# Side-chain replacements in a minibinder against acylphosphatase

The target is acylphosphatase from Bacteroidales.

Target sequence: MKSVAITVKGRVQGVGYRFFILRHAKELGVKGFVKNLTNGDVYIEATGTPEQIDTLVKHCWSGPISSIVKEVIVEDSPNAHSSLFAIIS

Starting minibinder sequence: SEAARRARERAAREMRIYFREAILEVAAMLRALEDPDPEDLARHERLIAEFRELEEDEAPDVPQRLDELFAKMGALVMAIEENRRREEARR

Every structure and outcome here is a prediction, and none comes from a measurement.

## Design 1: Y18L

Problem: What happens when Y18L puts leucine in place of a tyrosine on the binder's helix 1?

Solution: The design is predicted to bind far worse. Y18 rests against target F19, R23 and K26 and hydrogen bonds to target E27. With leucine, no reliable binding arrangement emerges, probably because it has neither the broad ring nor the hydroxyl. The starting sequence remains the working design.

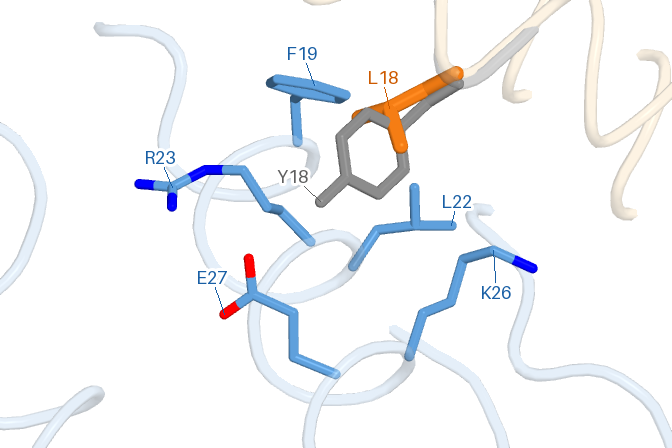
Y18L laid onto the earlier pose, with the old side chain gray, the new one orange, and target F19, L22, R23, K26 and E27 blue. Here and below, any dashes link polar atoms that lie close in one sampled model; the text goes by what most predictions agree on, which may be fewer bonds.

## Design 2: F70W

Problem: How does the complex respond to F70W, which enlarges an aromatic side chain on binder helix 3?

Solution: The replacement is predicted to destabilize it greatly. F70 sits against target F19, L22 and I87, whereas tryptophan keeps only L22 and I87. The binder also shifts, so its Y18 loses the hydrogen bond to target E27 and its M78 leaves target I88. The double ring seems too large for this site.

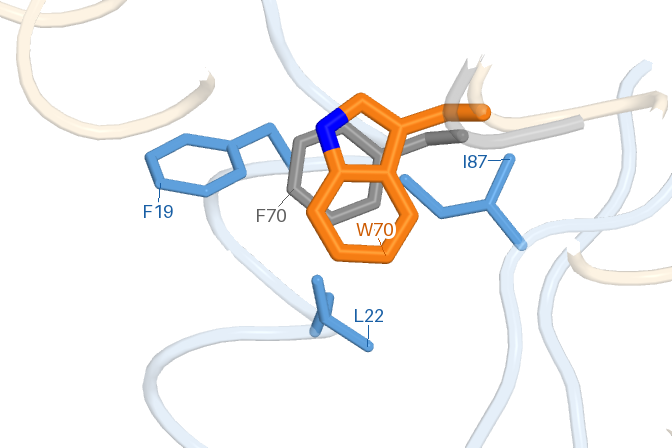
F70W with target F19, L22 and I87.

## Design 3: H44F+M78Q

Problem: H44F+M78Q adds a phenylalanine to binder helix 2 and a polar amide to helix 3. What is their joint effect?

Solution: This is a much poorer predicted binder. Binder position 44 has no lasting target contact with either side chain. M78 lies against target F33 and I88, which glutamine only grazes, although binder A71 gains contact with I88. Lost hydrophobic packing is a plausible cause, but the two replacements cannot be judged separately.

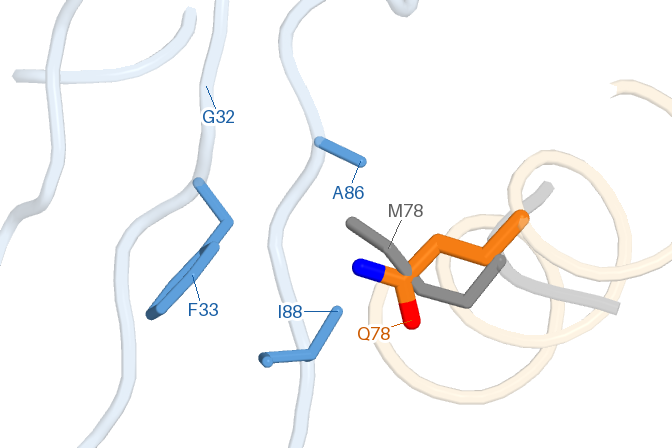
M78Q with target G32, F33, A86 and I88.

## Design 4: A75F

Problem: What follows when A75F exchanges a methyl group on binder helix 3 for an aromatic side chain?

Solution: Affinity is expected to fall sharply. Alanine just brushes target I87 and I88, while phenylalanine settles against I88. The contacts do not explain the loss, a reminder that added contact need not mean a better design.

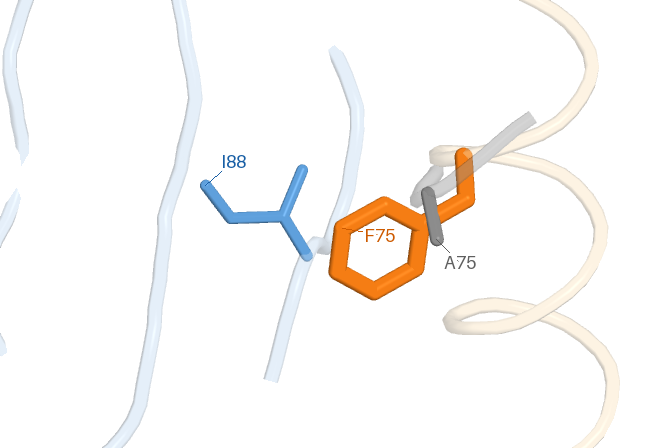
A75F beside target I88.

## Design 5: I17E

Problem: I17E introduces a negative charge on binder helix 1. How does the design fare?

Solution: The replacement is expected to hurt badly. I17 makes no consistent contact with the target, yet the glutamate variant cannot be placed with any certainty. Contacts offer no explanation, though isoleucine might support the binder's own fold.

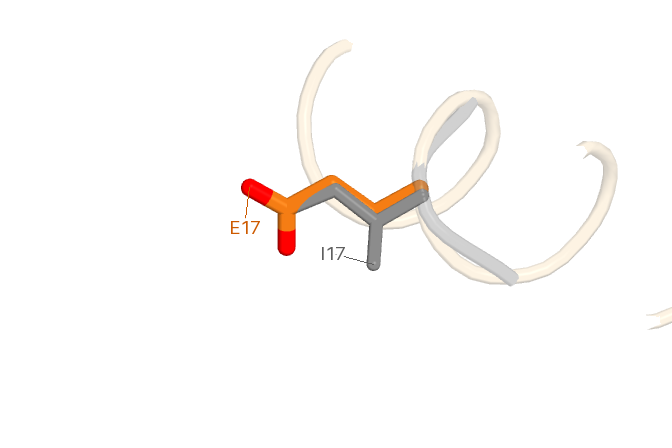
I17E, with no target residue near enough to draw.

## Design 6: F70I

Problem: What does F70I do by trading a ring on binder helix 3 for a branched hydrocarbon?

Solution: It makes a far poorer predicted binder. Phenylalanine fits against target F19, L22 and I87, but with isoleucine the complex has no well-defined geometry. Hydrophobic character alone appears insufficient here, and the ring's reach and flat shape probably matter.

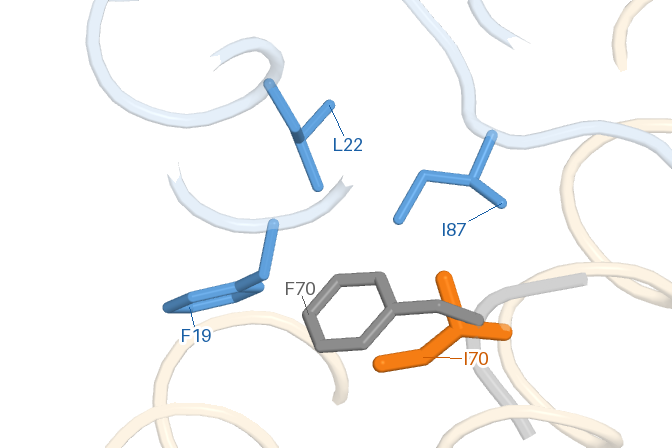
F70I among target F19, L22 and I87.

## Design 7: A71F

Problem: One position further along binder helix 3, what is the effect of A71F?

Solution: Predicted binding is much worse. The small A71 lies against target S89, and the phenylalanine variant finds no convincing way to sit on the target. The helix may pass too close here to leave room for a ring.

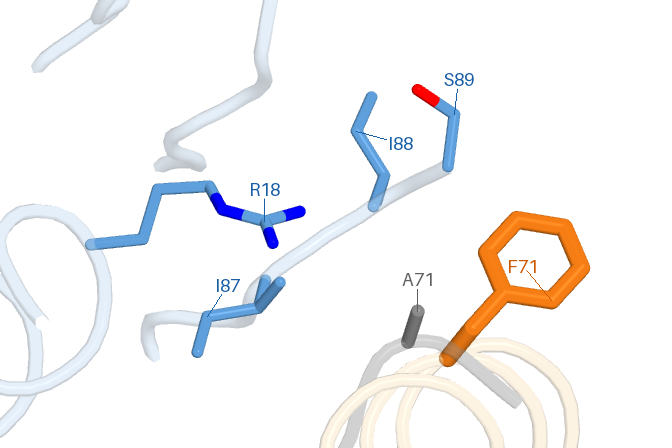
A71F with target R18, I87, I88 and S89.

## Design 8: F70Y

Problem: F70Y adds a single hydroxyl to the ring at binder position 70. What difference does it make?

Solution: It is expected to reduce affinity greatly. The fit of F70 against target F19, L22 and I87 gives way to an uncertain placement of the whole binder. Burying a hydroxyl among nonpolar side chains is generally costly, which may be the reason. The working design is still the starting sequence.

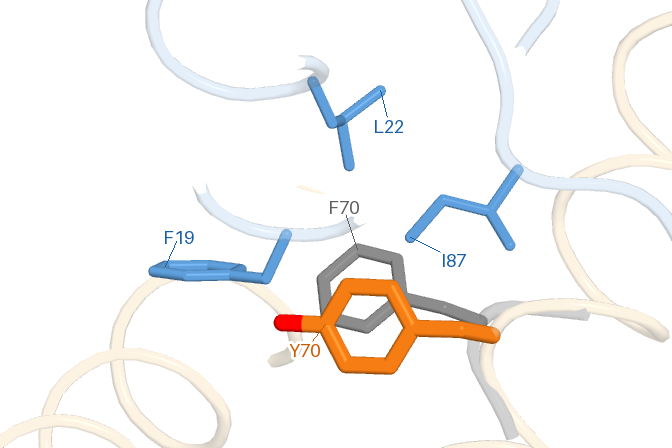
F70Y with target F19, L22 and I87.

## Design 9: A11L+A75D

Problem: A11L+A75D puts leucine on binder helix 1 and aspartate on helix 3. How does the pair perform?

Solution: The result is a better predicted binder. A11 has no lasting target contact, whereas L11 reaches target F19. D75 exchanges alanine's faint contact with target I87 and I88 for packing against target S89 and hydrogen bonds to it, including to its backbone. Each side chain suits its partner, so either or both may contribute. Both enter the working design.

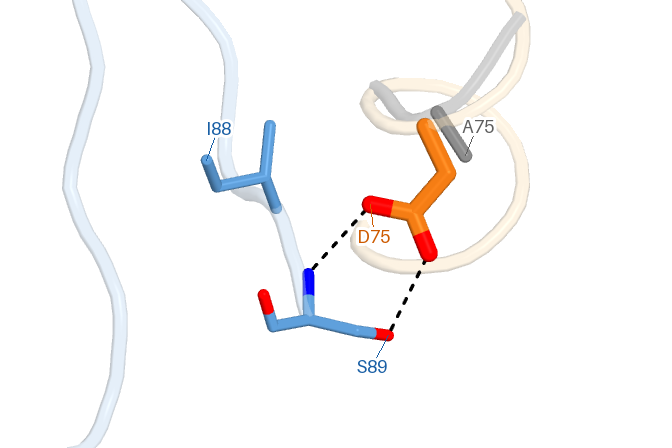
A75D with target I88 and S89.

## Design 10: Y18E

Problem: What comes of Y18E, which puts an acidic side chain in place of the tyrosine on binder helix 1?

Solution: The complex is predicted to be strongly destabilized. Y18 lies across target F19, R23 and K26, and the glutamate variant has no dependable bound position. Although glutamate could in principle pair with those basic residues, this result and Y18L together suggest that the site favors a broad aromatic surface.

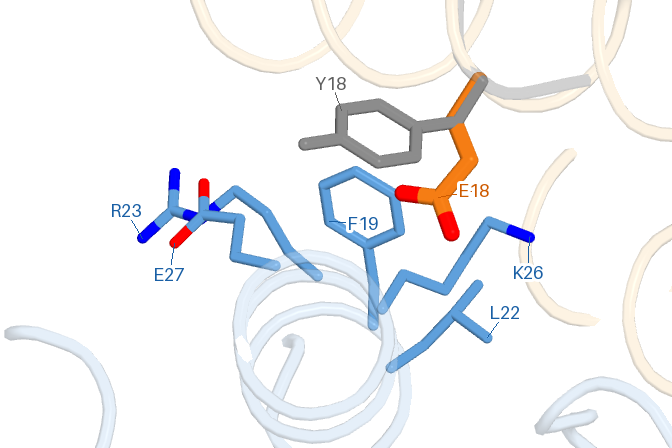
Y18E laid onto the earlier pose, with target F19, L22, R23, K26 and E27.

## Design 11: F70Y

Problem: How does F70Y behave now that the binder carries L11 and D75?

Solution: Again the design is predicted to bind far worse. This time tyrosine has a defined position and touches the same target residues as phenylalanine: F19, L22 and I87. Those contacts do not account for the loss, though a poorly accommodated hydroxyl remains plausible.

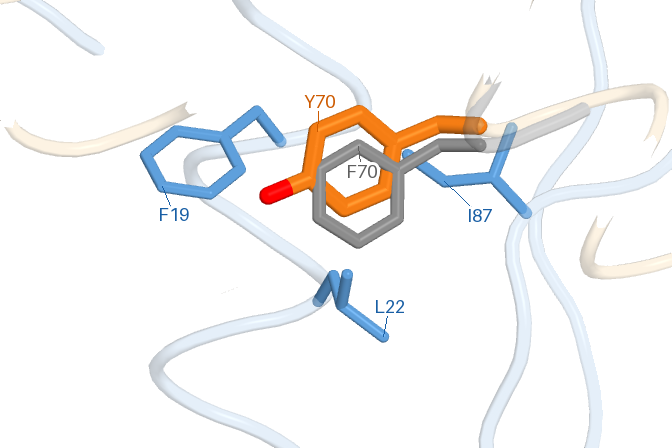
F70Y beside target F19, L22 and I87.

## Design 12: D75I

Problem: D75I turns an acidic position on binder helix 3 hydrophobic. What is the outcome?

Solution: A large reduction in affinity is expected. Isoleucine gives up aspartate's packing and hydrogen bonds with target S89 and only skims target I87 and I88. Because this replacement comes alone, it suggests that the polar contacts of D75 matter in their own right. The working design keeps aspartate.

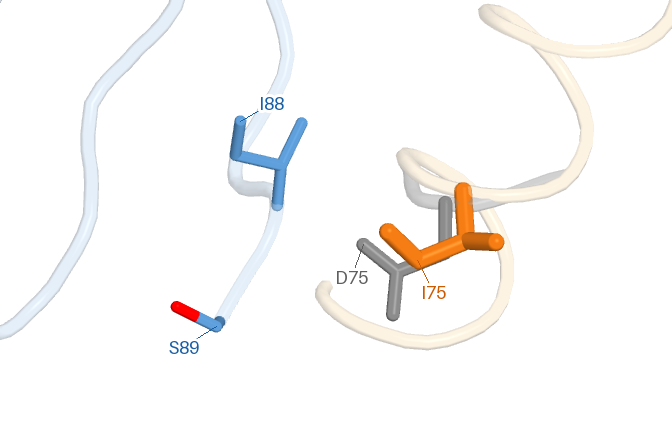
D75I with target I88 and S89.

## Design 13: E21Q

Problem: What happens when E21Q removes a charge from binder helix 1 while keeping the side chain's size?

Solution: The replacement is expected to help. E21 makes only glancing contact with target K26, and Q21 has no persistent partner on the target, so direct contacts leave the gain unexplained. One possibility is less repulsion from acidic binder neighbors such as E25. Q21 joins the working design.

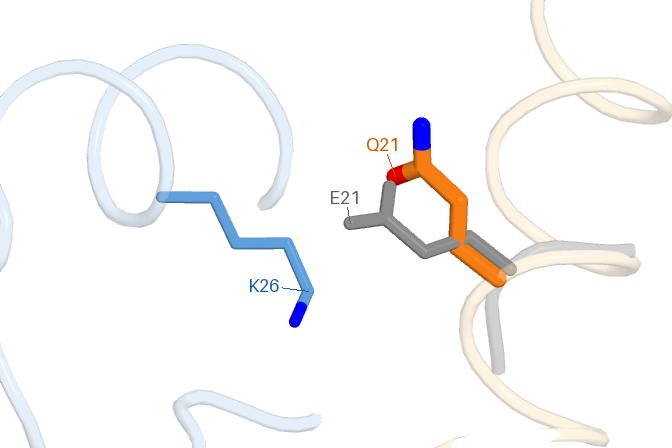
E21Q near target K26.

## Design 14: L11A+F70Y

Problem: L11A+F70Y restores the alanine on binder helix 1 and places tyrosine on helix 3. How does this combination compare?

Solution: It is a much poorer predicted binder. A11 loses leucine's contact with target F19, while Y70 retains target F19, L22 and I87. Packing also disappears between binder E14 and target R23, and between binder M29 and target L84. Since F70Y alone is already expected to hurt greatly, the share due to L11A is unknown.

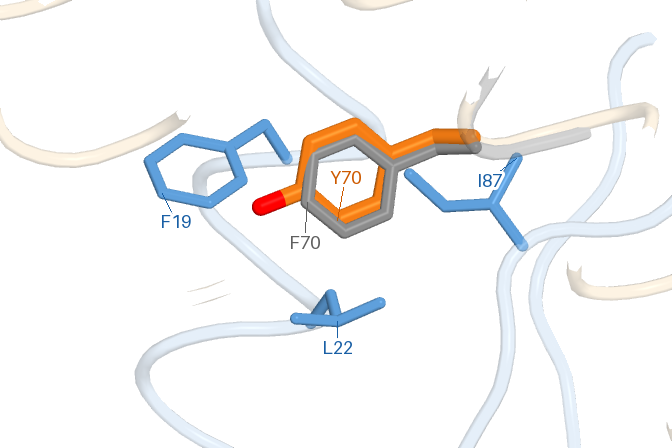
F70Y shown with target F19, L22 and I87.

## Design 15: E9L

Problem: What is the effect of E9L, a change from charged to nonpolar early in binder helix 1?

Solution: The design is predicted to bind worse. Neither side chain keeps in contact with the target, but elsewhere binder M29 loses its packing against target L84. The effect is presumably indirect, perhaps because glutamate suits a position facing water better than leucine does. E9 stays.

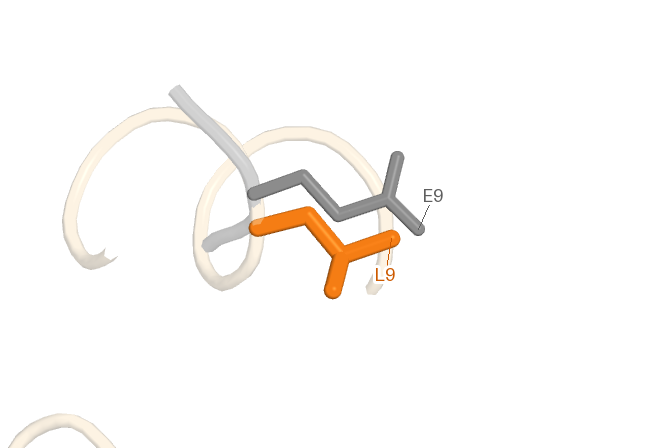
E9L, with no target residue within drawing range.

## Design 16: A22L

Problem: A22L lengthens a nonpolar side chain on binder helix 1. How does the complex respond?

Solution: The replacement is predicted to stabilize it. A22 has no regular target contact, and leucine just reaches target L84. So light a touch is at most a partial explanation, and leucine may also fill space between the binder's helices. The working design takes on L22.

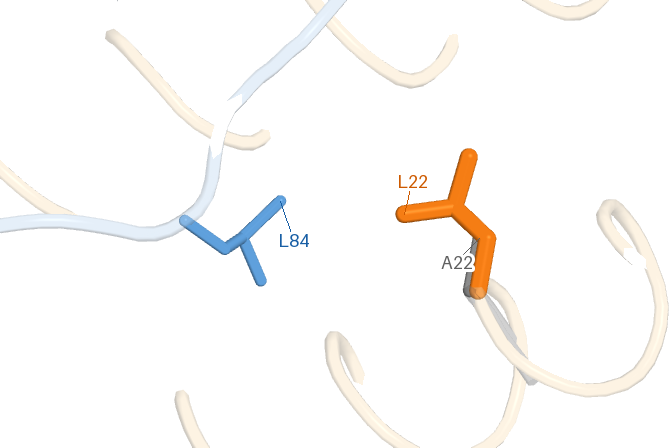
A22L near target L84.

## Design 17: E25W

Problem: What results when E25W swaps a carboxylate on binder helix 1 for a large aromatic group?

Solution: It is expected to reduce affinity. E25 forms a salt bridge with target K26 and leans on target L84. Tryptophan keeps the L84 contact but cannot supply the charge, and binder V77 loses its own contact with L84. Either loss could contribute, and E25 is retained.

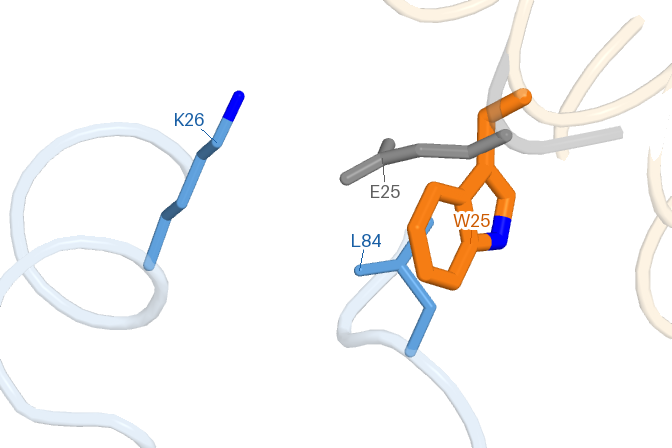
E25W with target K26 and L84.

## Design 18: D67R

Problem: D67R reverses a charge on binder helix 3. What does that do?

Solution: It is predicted to destabilize the complex severely. D67 forms a salt bridge with target R18, and the arginine variant yields no trustworthy bound structure. Two positive side chains would now face each other, so attraction probably turns into repulsion.

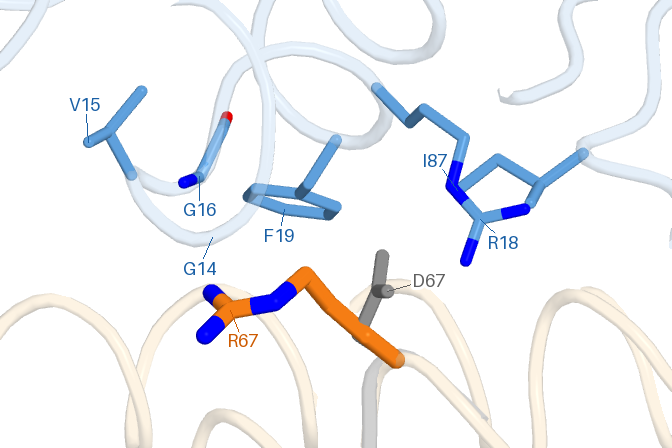
D67R laid onto the earlier pose, with target G14, V15, G16, R18, F19 and I87.

## Design 19: D75S+V77T

Problem: How does the design fare when D75S+V77T places two small hydroxyl-bearing side chains on binder helix 3?

Solution: The pair is expected to hurt. S75 loses aspartate's hydrogen bonds and packing with target S89 and scarcely meets target I87 and I88. T77 only brushes target L84, where valine sits snugly. Binder M78 gains contact with target F33, apparently without making up the difference. Neither replacement is isolated here, and neither is kept.

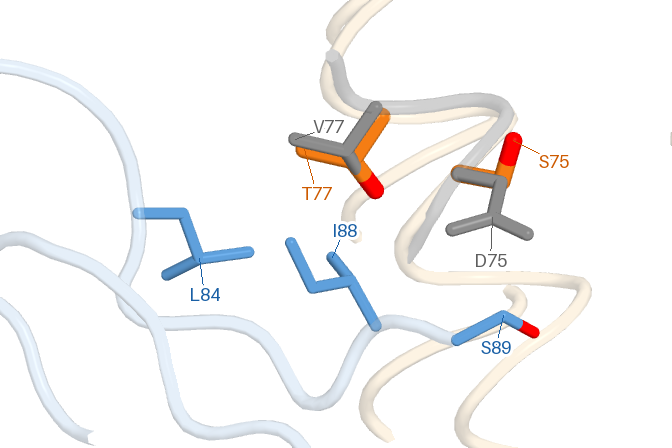
D75S+V77T with target L84, I88 and S89.

## What this target wants from a binder

The best design overall is design 16, which carries A11L+E21Q+A22L+A75D. It is predicted to bind far better than the starting sequence, and its interface is modelled with confidence.

Final sequence: SEAARRARERLAREMRIYFRQLILEVAAMLRALEDPDPEDLARHERLIAEFRELEEDEAPDVPQRLDELFAKMGDLVMAIEENRRREEARR

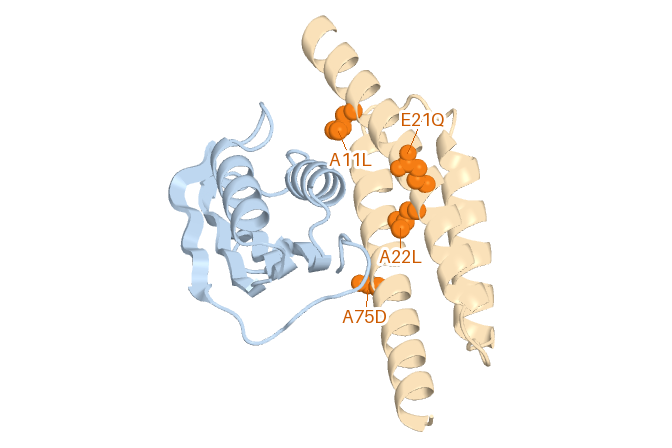
The whole final complex, with the target pale blue, the binder pale orange, and side chains that differ from the start as orange spheres.

The predictions favor two aromatic anchors on the binder. Y18 lies across target F19, R23 and K26, and neither leucine nor glutamate substitutes for it. F70 meets target F19, L22 and I87, where phenylalanine is strongly preferred to tryptophan, isoleucine or tyrosine. Nonpolar side chains extend this surface: binder L11 and M15 touch target F19, binder V77 touches target L84, and binder A71 and M78 touch target I88.

Around that core, the predictions favor acidic side chains with specific partners. Binder E14, E25 and D67 pair with target R23, K26 and R18, respectively. Binder D75 hydrogen bonds to target S89, and binder E81 rests against target S83. Binder positions with little or no target contact also count, with E9, I17, Q21 and L22 each preferred to the alternative tried.

The binder changes to avoid, according to these predictions, are altering either aromatic anchor, putting a large ring at position 71, placing bulky hydrophobic side chains at 75, and giving up the negative charges that face target R18 and K26.